Researcher: The target is the Restriction system protein Mrr-like N-terminal domain-containing protein from bacteria, possibly just one domain of it.

Target sequence: MYPAYEEIQKPFLKEIIRRGGRTRPSDRNENGLSMYDALADYFNLSKEAREMTIYENGKARFKWHNMVRWVRNDCRKNGYLVSPSRHGIWEISEYGKRICK

Starting antibody Fv, numbered sequentially along each chain: VH: DVQLQESGPSLVKPSQTLSLTCSVTGDSISSGSWSWIRKFPGNRLEYMGYVKGKSNKYYNPSLKSRISITRDTSKNQYYLDLNSVTTEDTATYYCANGRLAYWGQGTLVTVSA VL: DIVLTQSPATLSVTPGNSVSLSCRASQSVDDYLHWYQQKSHESPRLLIKYASRLMSGIPSRFSGSGSGTDFTLSINSVETEDFGMYFCQQSDERPRTFGGGTKLEIK

The two are predicted to dock like this:
């Protein structure tokens, strides 16, 4: 059972803040979790939900990862993340920090 | 199932180094994050720090100059070294995973002359 | 450091009755507040993560609520196995900190 996209935004930004404001999605936090796994833990996603697979351009990928990347893209468009981004790096903007307060 | 078990001396003299081992079974310590926590007499818990890799560690600032957490992935063990102990370091020491969801049984370490 | 203040220090209850345990944070921790149970001679057991999310294998009589600075752990119809210490713990800011605990004992 997945959270609504709107519910993911604040935990997503807050997780980047906890990591010092910048992260690669695969970087592990203090609990040893990637961005995807940290948010999955936050929302208490079941094993089935974490492993649900979709196909995009002939490649299999987890639905959850796709949802988080969608939220990341939306945050970029709204100015909550630094844009243009450094290669593979998700970085919160000063505006993004203010809306998490 | 992940299991953690502390081992080491139960008595340490002041000014010495307290050294403990956490043995982990059911998961590899090469992935994840691995913590030490202590509980003082009177039920006060203190998060001490974690190790996640050779250069990826965190130490509570209250202990930063005295604490070292290391790991040996070939033995699936990680270690606590606390230097220059005083009687105020008497506590039950726990190892735990990064989420603090799995804990060892704890080991009482008494610091006494 | 974020201080977590738990009240009451001791709570006496007759089995079958319900109780609520309080944890207050010195600043907002959003919902990055977790609850542990510790019985005599045992290690802490994680009951609830992120204020309200019940861990697998924990009885449904346990529940958590709150966000920001005020949090509550509720036990509906206390059973004899529930007696022991309860701690809250925040993971919003470093260092992670624990509350002083509430002792749940038989009345």
């Amino acid at each position: 059972m997945y959270p609504a996209y709107e519910e993911i935004q604040k935990p997503f930004l807050k997780e980047i803040i906890r990591r010092g404001g910048r992260t690669r999605p695969s970087d592990r936090n203090e609990n040893g979790l990637s961005m995807y796994d940290a948010l999955a833990d936050y929302f208490n996603l079941s094993k089935e939900a974490r492993e649900m697979t979709i196909y995009e351009n002939g490649k299999a990928r987890f639905k959850w990862h796709n949802m988080v990347r969608w939220v990341r893209n939306d945050c970029r468009k709204n100015g909550y993340l630094v844009s243009p981004s450094r290669h593979g790096i998700w970085e919160i903007s000063e505006y993004g920090k203010r809306i998490c307060k | 199932d992940v299991q953690l078990q502390e081992s080491g001396p139960s008595l340490v003299k002041p000014s010495q180094t307290l050294s403990l081992t956490c043995s982990v079974t059911g998961d590899s310590i090469s992935s994840g994050s691995w913590s030490w926590i202590r509980k003082f007499p009177g039920n006060r818990l203190e998060y001490m720090g974690y190790v996640k890799g050779k250069s990826n560690k965190y130490y509570n600032p209250s202990l930063k100059s005295r604490i070292s957490i290391t790991r040996d992935t070939s033995k699936n063990q990680y270690y606590l070294d606390l230097n220059s102990v005083t009687t105020e370091d008497t506590a039950t020491y726990y190892c735990a995973n990064g989420r603090l969801a799995y804990w060892g049984q704890g080991t009482l370490v008494t610091v006494s002359a | 450091d974020i201080v977590l203040t738990q009240s009451p220090a001791t709570l006496s209850v007759t089995p079958g009755n319900s109780v609520s345990l309080s944890c207050r944070a010195s600043q907002s921790v959003d919902d990055y507040l977790h609850w542990y149970q510790q019985k005599s001679h045992e290690s802490p057991r994680l009951l609830i993560k992120y204020a309200s999310r019940l861990m697998s294998g924990i009885p449904s009589r346990f529940s958590g609520s709150g966000s920001g600075t005020d949090f509550t752990l509720s036990i509906n119809s206390v059973e004899t196995e529930d007696f022991g210490m309860y701690f809250c713990q925040q993971s919003d800011e470093r260092p992670r900190t624990f509350g002083g605990g509430t002792k749940l004992e038989i009345k």

Modeller: Every structure and binding effect here is a computational judgement drawn from a predicted complex, not a measurement.

Researcher: What happens with heavy S to Q at position 33, together with heavy K to V at position 52?

Modeller: The modelled interaction gets much weaker. In the starting design, our reference, both residues hold a target loop's backbone. Heavy S33 in CDR-H1 hydrogen bonds to target E30 and rests against N31, while heavy K52 in CDR-H2 bonds to target R28 and N29. Glutamine may be too long, and valine's side chain cannot hydrogen bond, but the variant has no reliable pose and neither mutation can be singled out.

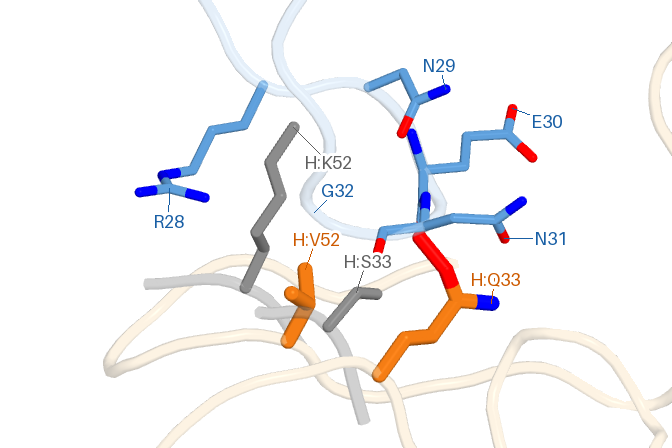
Heavy S to Q at position 33 and K to V at position 52 beside target R28 to G32, with old side chains gray, new ones orange and target residues blue. Only one of the repeated predictions is pictured each time, with dashes for its possible hydrogen bonds; the discussion ignores those that don't recur across predictions.

Researcher: How about heavy S to N at position 31 with heavy R to N at position 99?

Modeller: That pair is predicted to be very damaging. Heavy S31 only grazes target R28, whereas heavy R99 in CDR-H3 lies against target N31 and L33 and forms a salt bridge with D41. The variant cannot be placed confidently. Losing the bridge is the likelier cause, though this step doesn't separate the mutations.

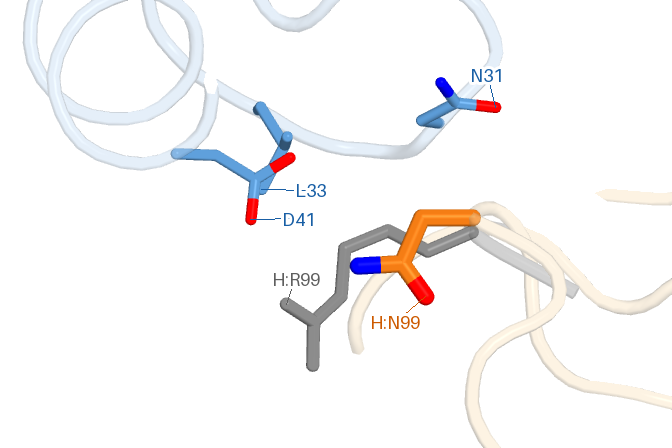
Heavy R to N at position 99, with target N31, L33 and D41.

Researcher: And light D to N at position 30?

Modeller: It is less likely to bind, by the model. Light D30 in CDR-L1 makes a salt bridge with K14 on a target helix. The new pose is uncertain, but asparagine keeps the size and removes the charge, which suggests the charge matters.

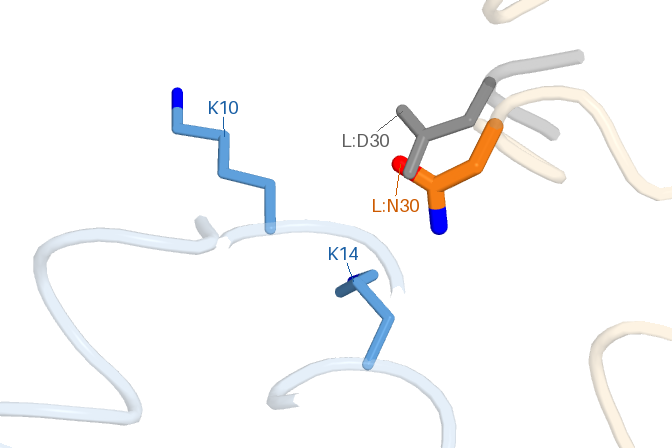
Light D to N at position 30, with target K10 and K14.

Researcher: What does heavy Y to F at position 50 do?

Modeller: It brings a large predicted loss. Heavy Y50 in CDR-H2 sits against target E30, and phenylalanine lacks only its hydroxyl. That group shows no hydrogen bond to the target and the variant has no dependable pose, so the contacts don't explain the drop.

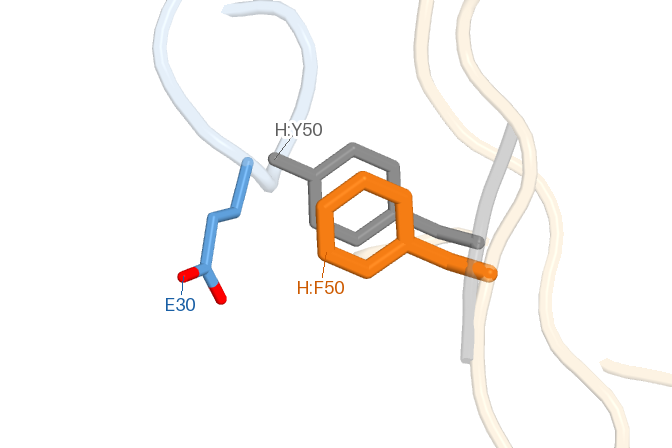
Heavy Y to F at position 50, with target E30.

Researcher: What about the light chain's tyrosine, Y to W at position 50?

Modeller: Binding is predicted to be far weaker. Light Y50 in CDR-L2 hydrogen bonds to target D41 and nestles against D41 and Y42. Tryptophan is bulkier and has no hydroxyl, so it may fit this helical patch poorly. No convincing pose emerges.

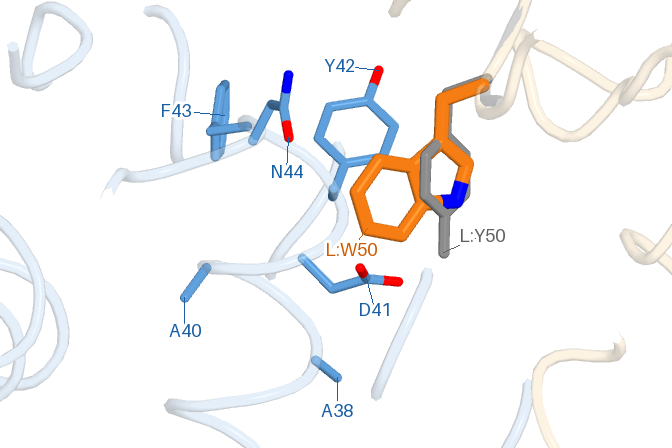
Light Y to W at position 50, laid onto the earlier design's pose, with target A38 and A40 to N44.

Researcher: Suppose we take heavy R to S at position 99 alone.

Modeller: The design becomes much less likely to bind, by the model. Its pose is unresolved, but a short, neutral serine presumably cannot replace arginine's bridge to target D41 or its contact with N31 and L33.

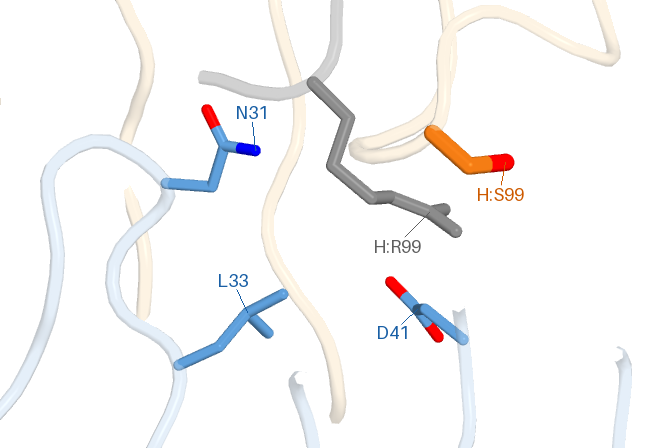
Heavy R to S at position 99, with target N31, L33 and D41.

Researcher: And heavy R to V at position 99?

Modeller: This too is predicted to be severely damaging, with no trustworthy pose. Valine might suit target L33, but offers nothing to the carboxylate of D41. Hydrophobic contact seems a poor substitute for reach and charge.

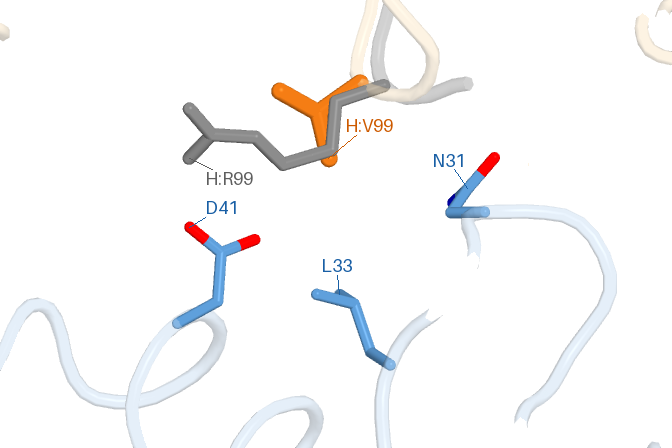
Heavy R to V at position 99, with target N31, L33 and D41.

Researcher: What follows from light Y to N at position 50?

Modeller: A large predicted loss, and the placement is again unclear. Asparagine can hydrogen bond, but has no ring to lay against target D41 and Y42. Taken with tryptophan, this suggests the site needs tyrosine's ring and hydroxyl together.

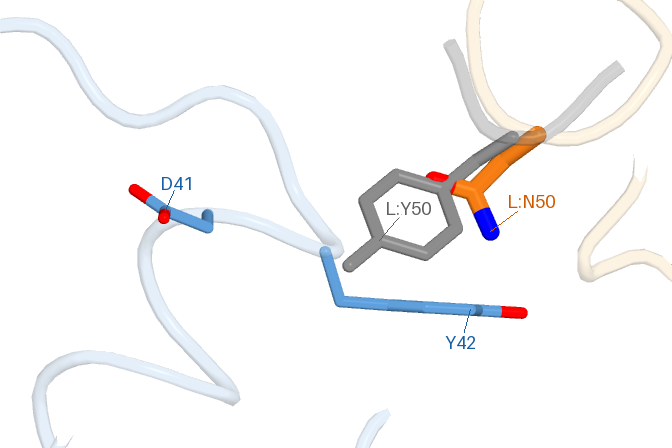
Light Y to N at position 50, with target D41 and Y42.

Researcher: How does heavy Y to R at position 50 fare?

Modeller: The modelled interaction gets weaker, though less drastically than with phenylalanine. Arginine could in principle pair with target E30, which the tyrosine leans on, but no reliable pose shows this. The starting design is still the reference.

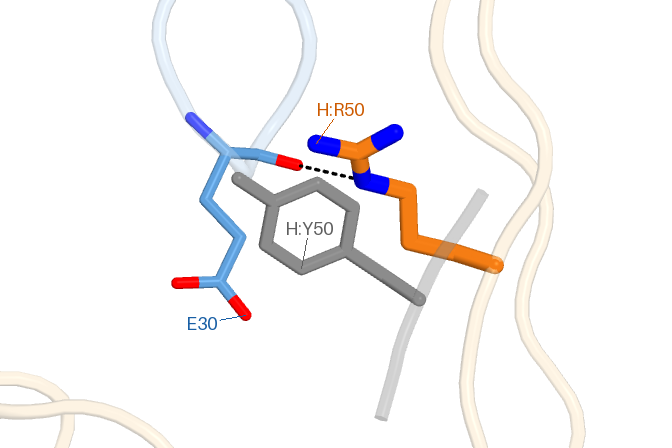
Heavy Y to R at position 50, with target E30.

Researcher: What about light S to N at position 91?

Modeller: That is predicted to be advantageous, and the variant becomes the reference. Light S91 in CDR-L3 hardly reaches target R18, while light N91 hydrogen bonds to it through its own backbone. Light D92 gains a backbone bond to R18 too, and light Y32 loses its hydrogen bond there. Since the new bonds use backbone atoms, asparagine may help by adjusting how the loop sits.

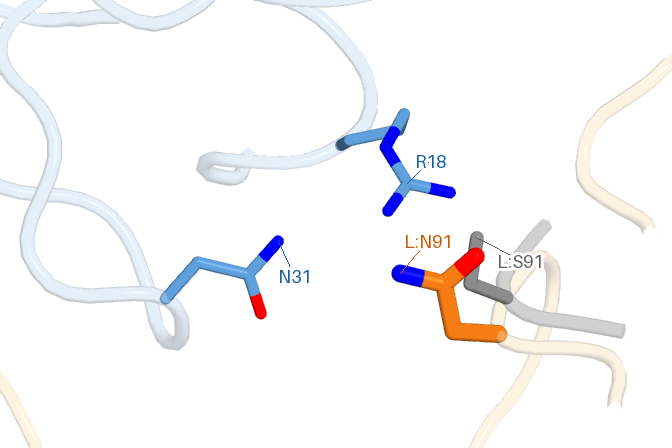
Light S to N at position 91, with target R18 and N31.

Researcher: Next, heavy R to F at position 99 with light D to R at position 92?

Modeller: The modelled interaction weakens sharply, so the reference stays. The mutations remove the salt bridges from heavy R99 to target D41 and from light D92 to target R18, and the second puts a positive charge near another. Either could be responsible, and there is no credible pose to consult.

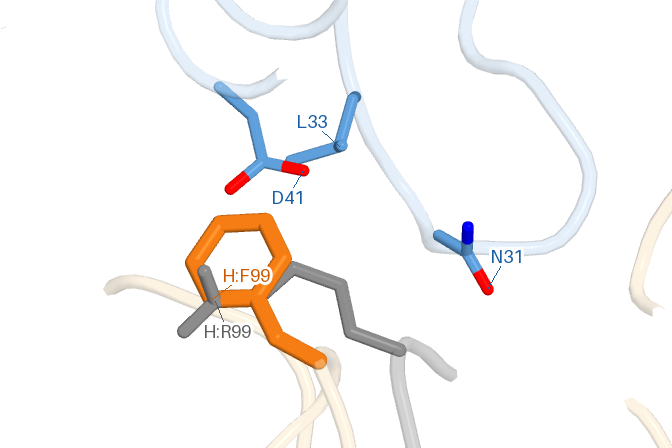
Heavy R to F at position 99, with target N31, L33 and D41.

Researcher: What do heavy K to I at position 52 and light L to I at position 54 give?

Modeller: A predicted gain, and both carry forward into the reference. Heavy K52 touches target R28 and bonds to its backbone; heavy I52 instead packs against R28 and E30, perhaps covering their aliphatic stems. In CDR-L2, light L54 has a backbone hydrogen bond to target N44, whereas light I54 makes no lasting contact.

Elsewhere, light N91 gains a hydrogen bond to target E30 and light Y32 settles against target Y42. Light D92 lets go of target R18, and light K49 loses its packing on target N44. Neither mutation can take the credit alone. Still, the earlier pair with valine at heavy 52 may have suffered for some reason other than losing lysine.

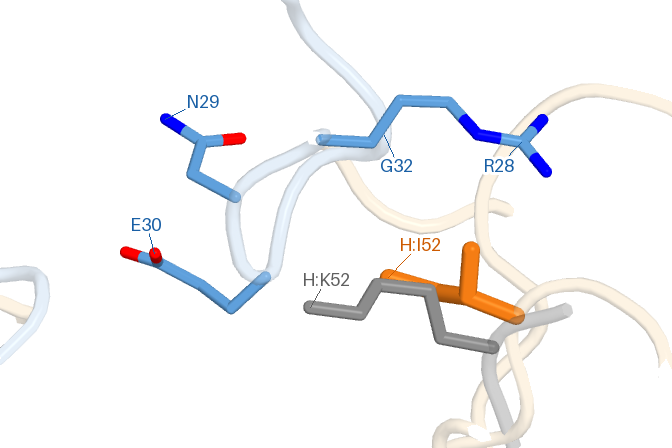
Heavy K to I at position 52, with target R28, N29, E30 and G32.

Researcher: And light R to I at position 53?

Modeller: The modelled interaction gets stronger, making this the new reference. Light R53 in CDR-L2 hydrogen bonds to the backbone of target Y42. Light I53 gives that up and rests against target N44, while light D31 stops packing on target Y42. A compact side chain may suit this spot because it has less flexibility to lose on binding.

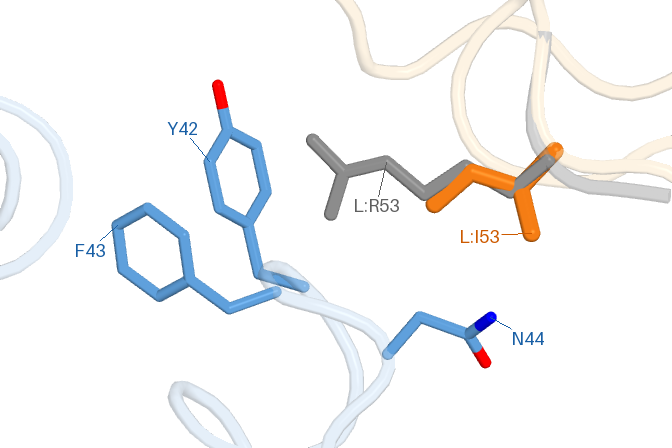
Light R to I at position 53, with target Y42, F43 and N44.

Researcher: What does heavy S to N at position 31 do by itself?

Modeller: It is predicted to be tolerated, with no real change, so the reference keeps serine. Both residues merely brush target R28 from CDR-H1. Although the background now differs, this points to the mutation at heavy 99 as the source of that earlier pair's predicted loss.

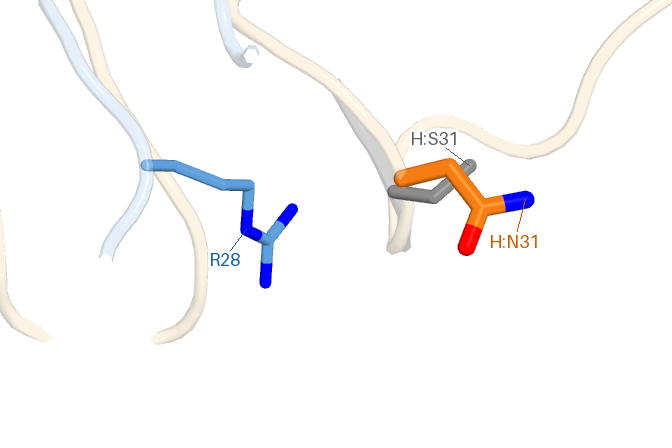
Heavy S to N at position 31, with target R28.

Researcher: How about light R to K at position 94?

Modeller: Predicted binding stays about the same, and the mutation isn't kept. Light R94 in CDR-L3 forms a salt bridge with target E30 in the starting design, but only skims it in the reference. Lysine does likewise, with the same charge.

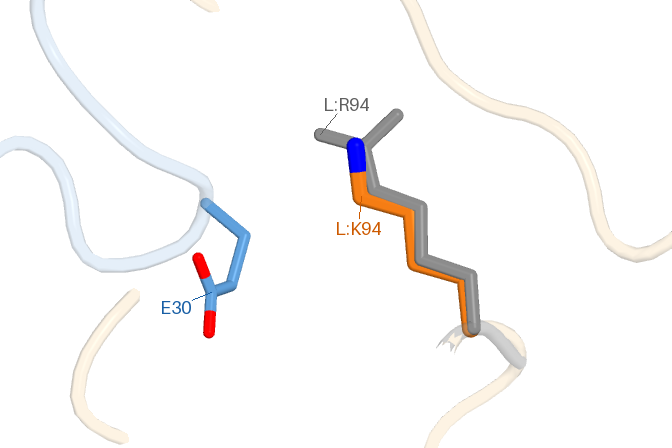
Light R to K at position 94, with target E30.

Researcher: And heavy R to Q at position 99 with light D to E at position 30?

Modeller: That combination is less likely to bind, by the model. Heavy Q99 touches target N31 and now L33, but its link to D41 is a hydrogen bond in place of a salt bridge. Light E30 keeps the bridge to target K14 and also packs against it, while light Y32 and D92 lose their contacts with K14. Light R96 gains a bridge to target E30. The missing charge at heavy 99 would fit the earlier steps, but the rearrangement around K14 may contribute too.

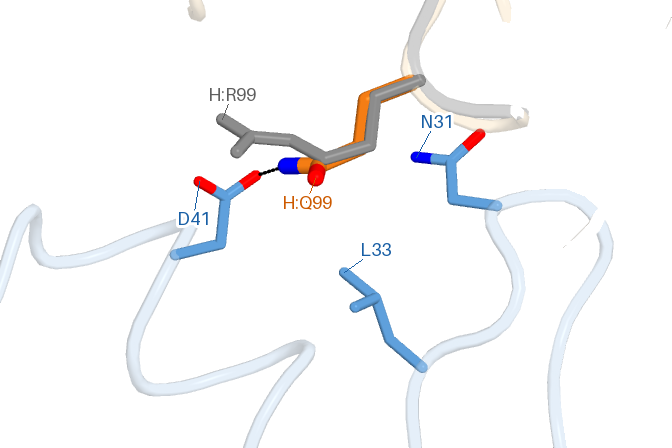
Heavy R to Q at position 99, with target N31, L33 and D41.

Researcher: Which design comes out best overall?

Modeller: The reference carrying heavy I52 and light I53, I54 and N91. It has a confidently modelled interface and is far more likely to bind than the start, by the model.

Final sequence: VH: DVQLQESGPSLVKPSQTLSLTCSVTGDSISSGSWSWIRKFPGNRLEYMGYVIGKSNKYYNPSLKSRISITRDTSKNQYYLDLNSVTTEDTATYYCANGRLAYWGQGTLVTVSA VL: DIVLTQSPATLSVTPGNSVSLSCRASQSVDDYLHWYQQKSHESPRLLIKYASIIMSGIPSRFSGSGSGTDFTLSINSVETEDFGMYFCQQNDERPRTFGGGTKLEIK

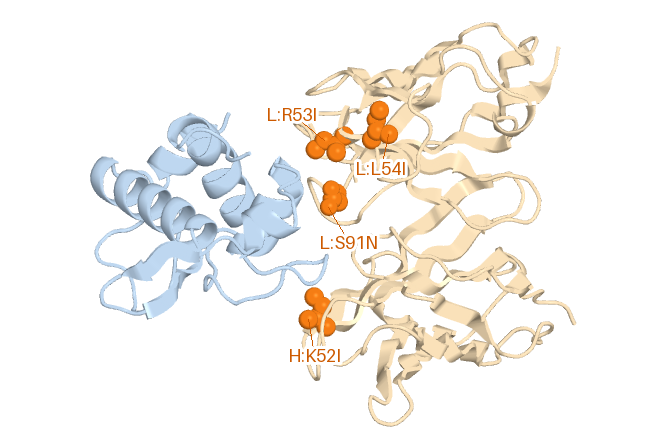
The whole final complex, with the target pale blue, the binder pale orange and side chains that differ from the start as orange spheres.

Researcher: So what does this target want from a binder?

Modeller: The predictions favor specific charged and aromatic partners along its helices. Target D41 is met by arginine at heavy 99, tyrosine at light 50 and the framework lysine at light 49. Target K14 pairs with aspartates at light 30 and 92. Light Y32 covers target K14, R18 and Y42, and asparagine at light 91 links target R18 with E30.

On the target loop from R28 to N31, they favor keeping serine at heavy 33 and tyrosine at heavy 50. Isoleucine suits light 53 beside target N44, and appears to suit heavy 52, though that evidence comes from a paired mutation. Heavy 31 and light 94 accept conservative swaps.

The changes to avoid, by the model, are replacing heavy R99, neutralizing light D30 and exchanging either tyrosine at position 50, even for another aromatic residue.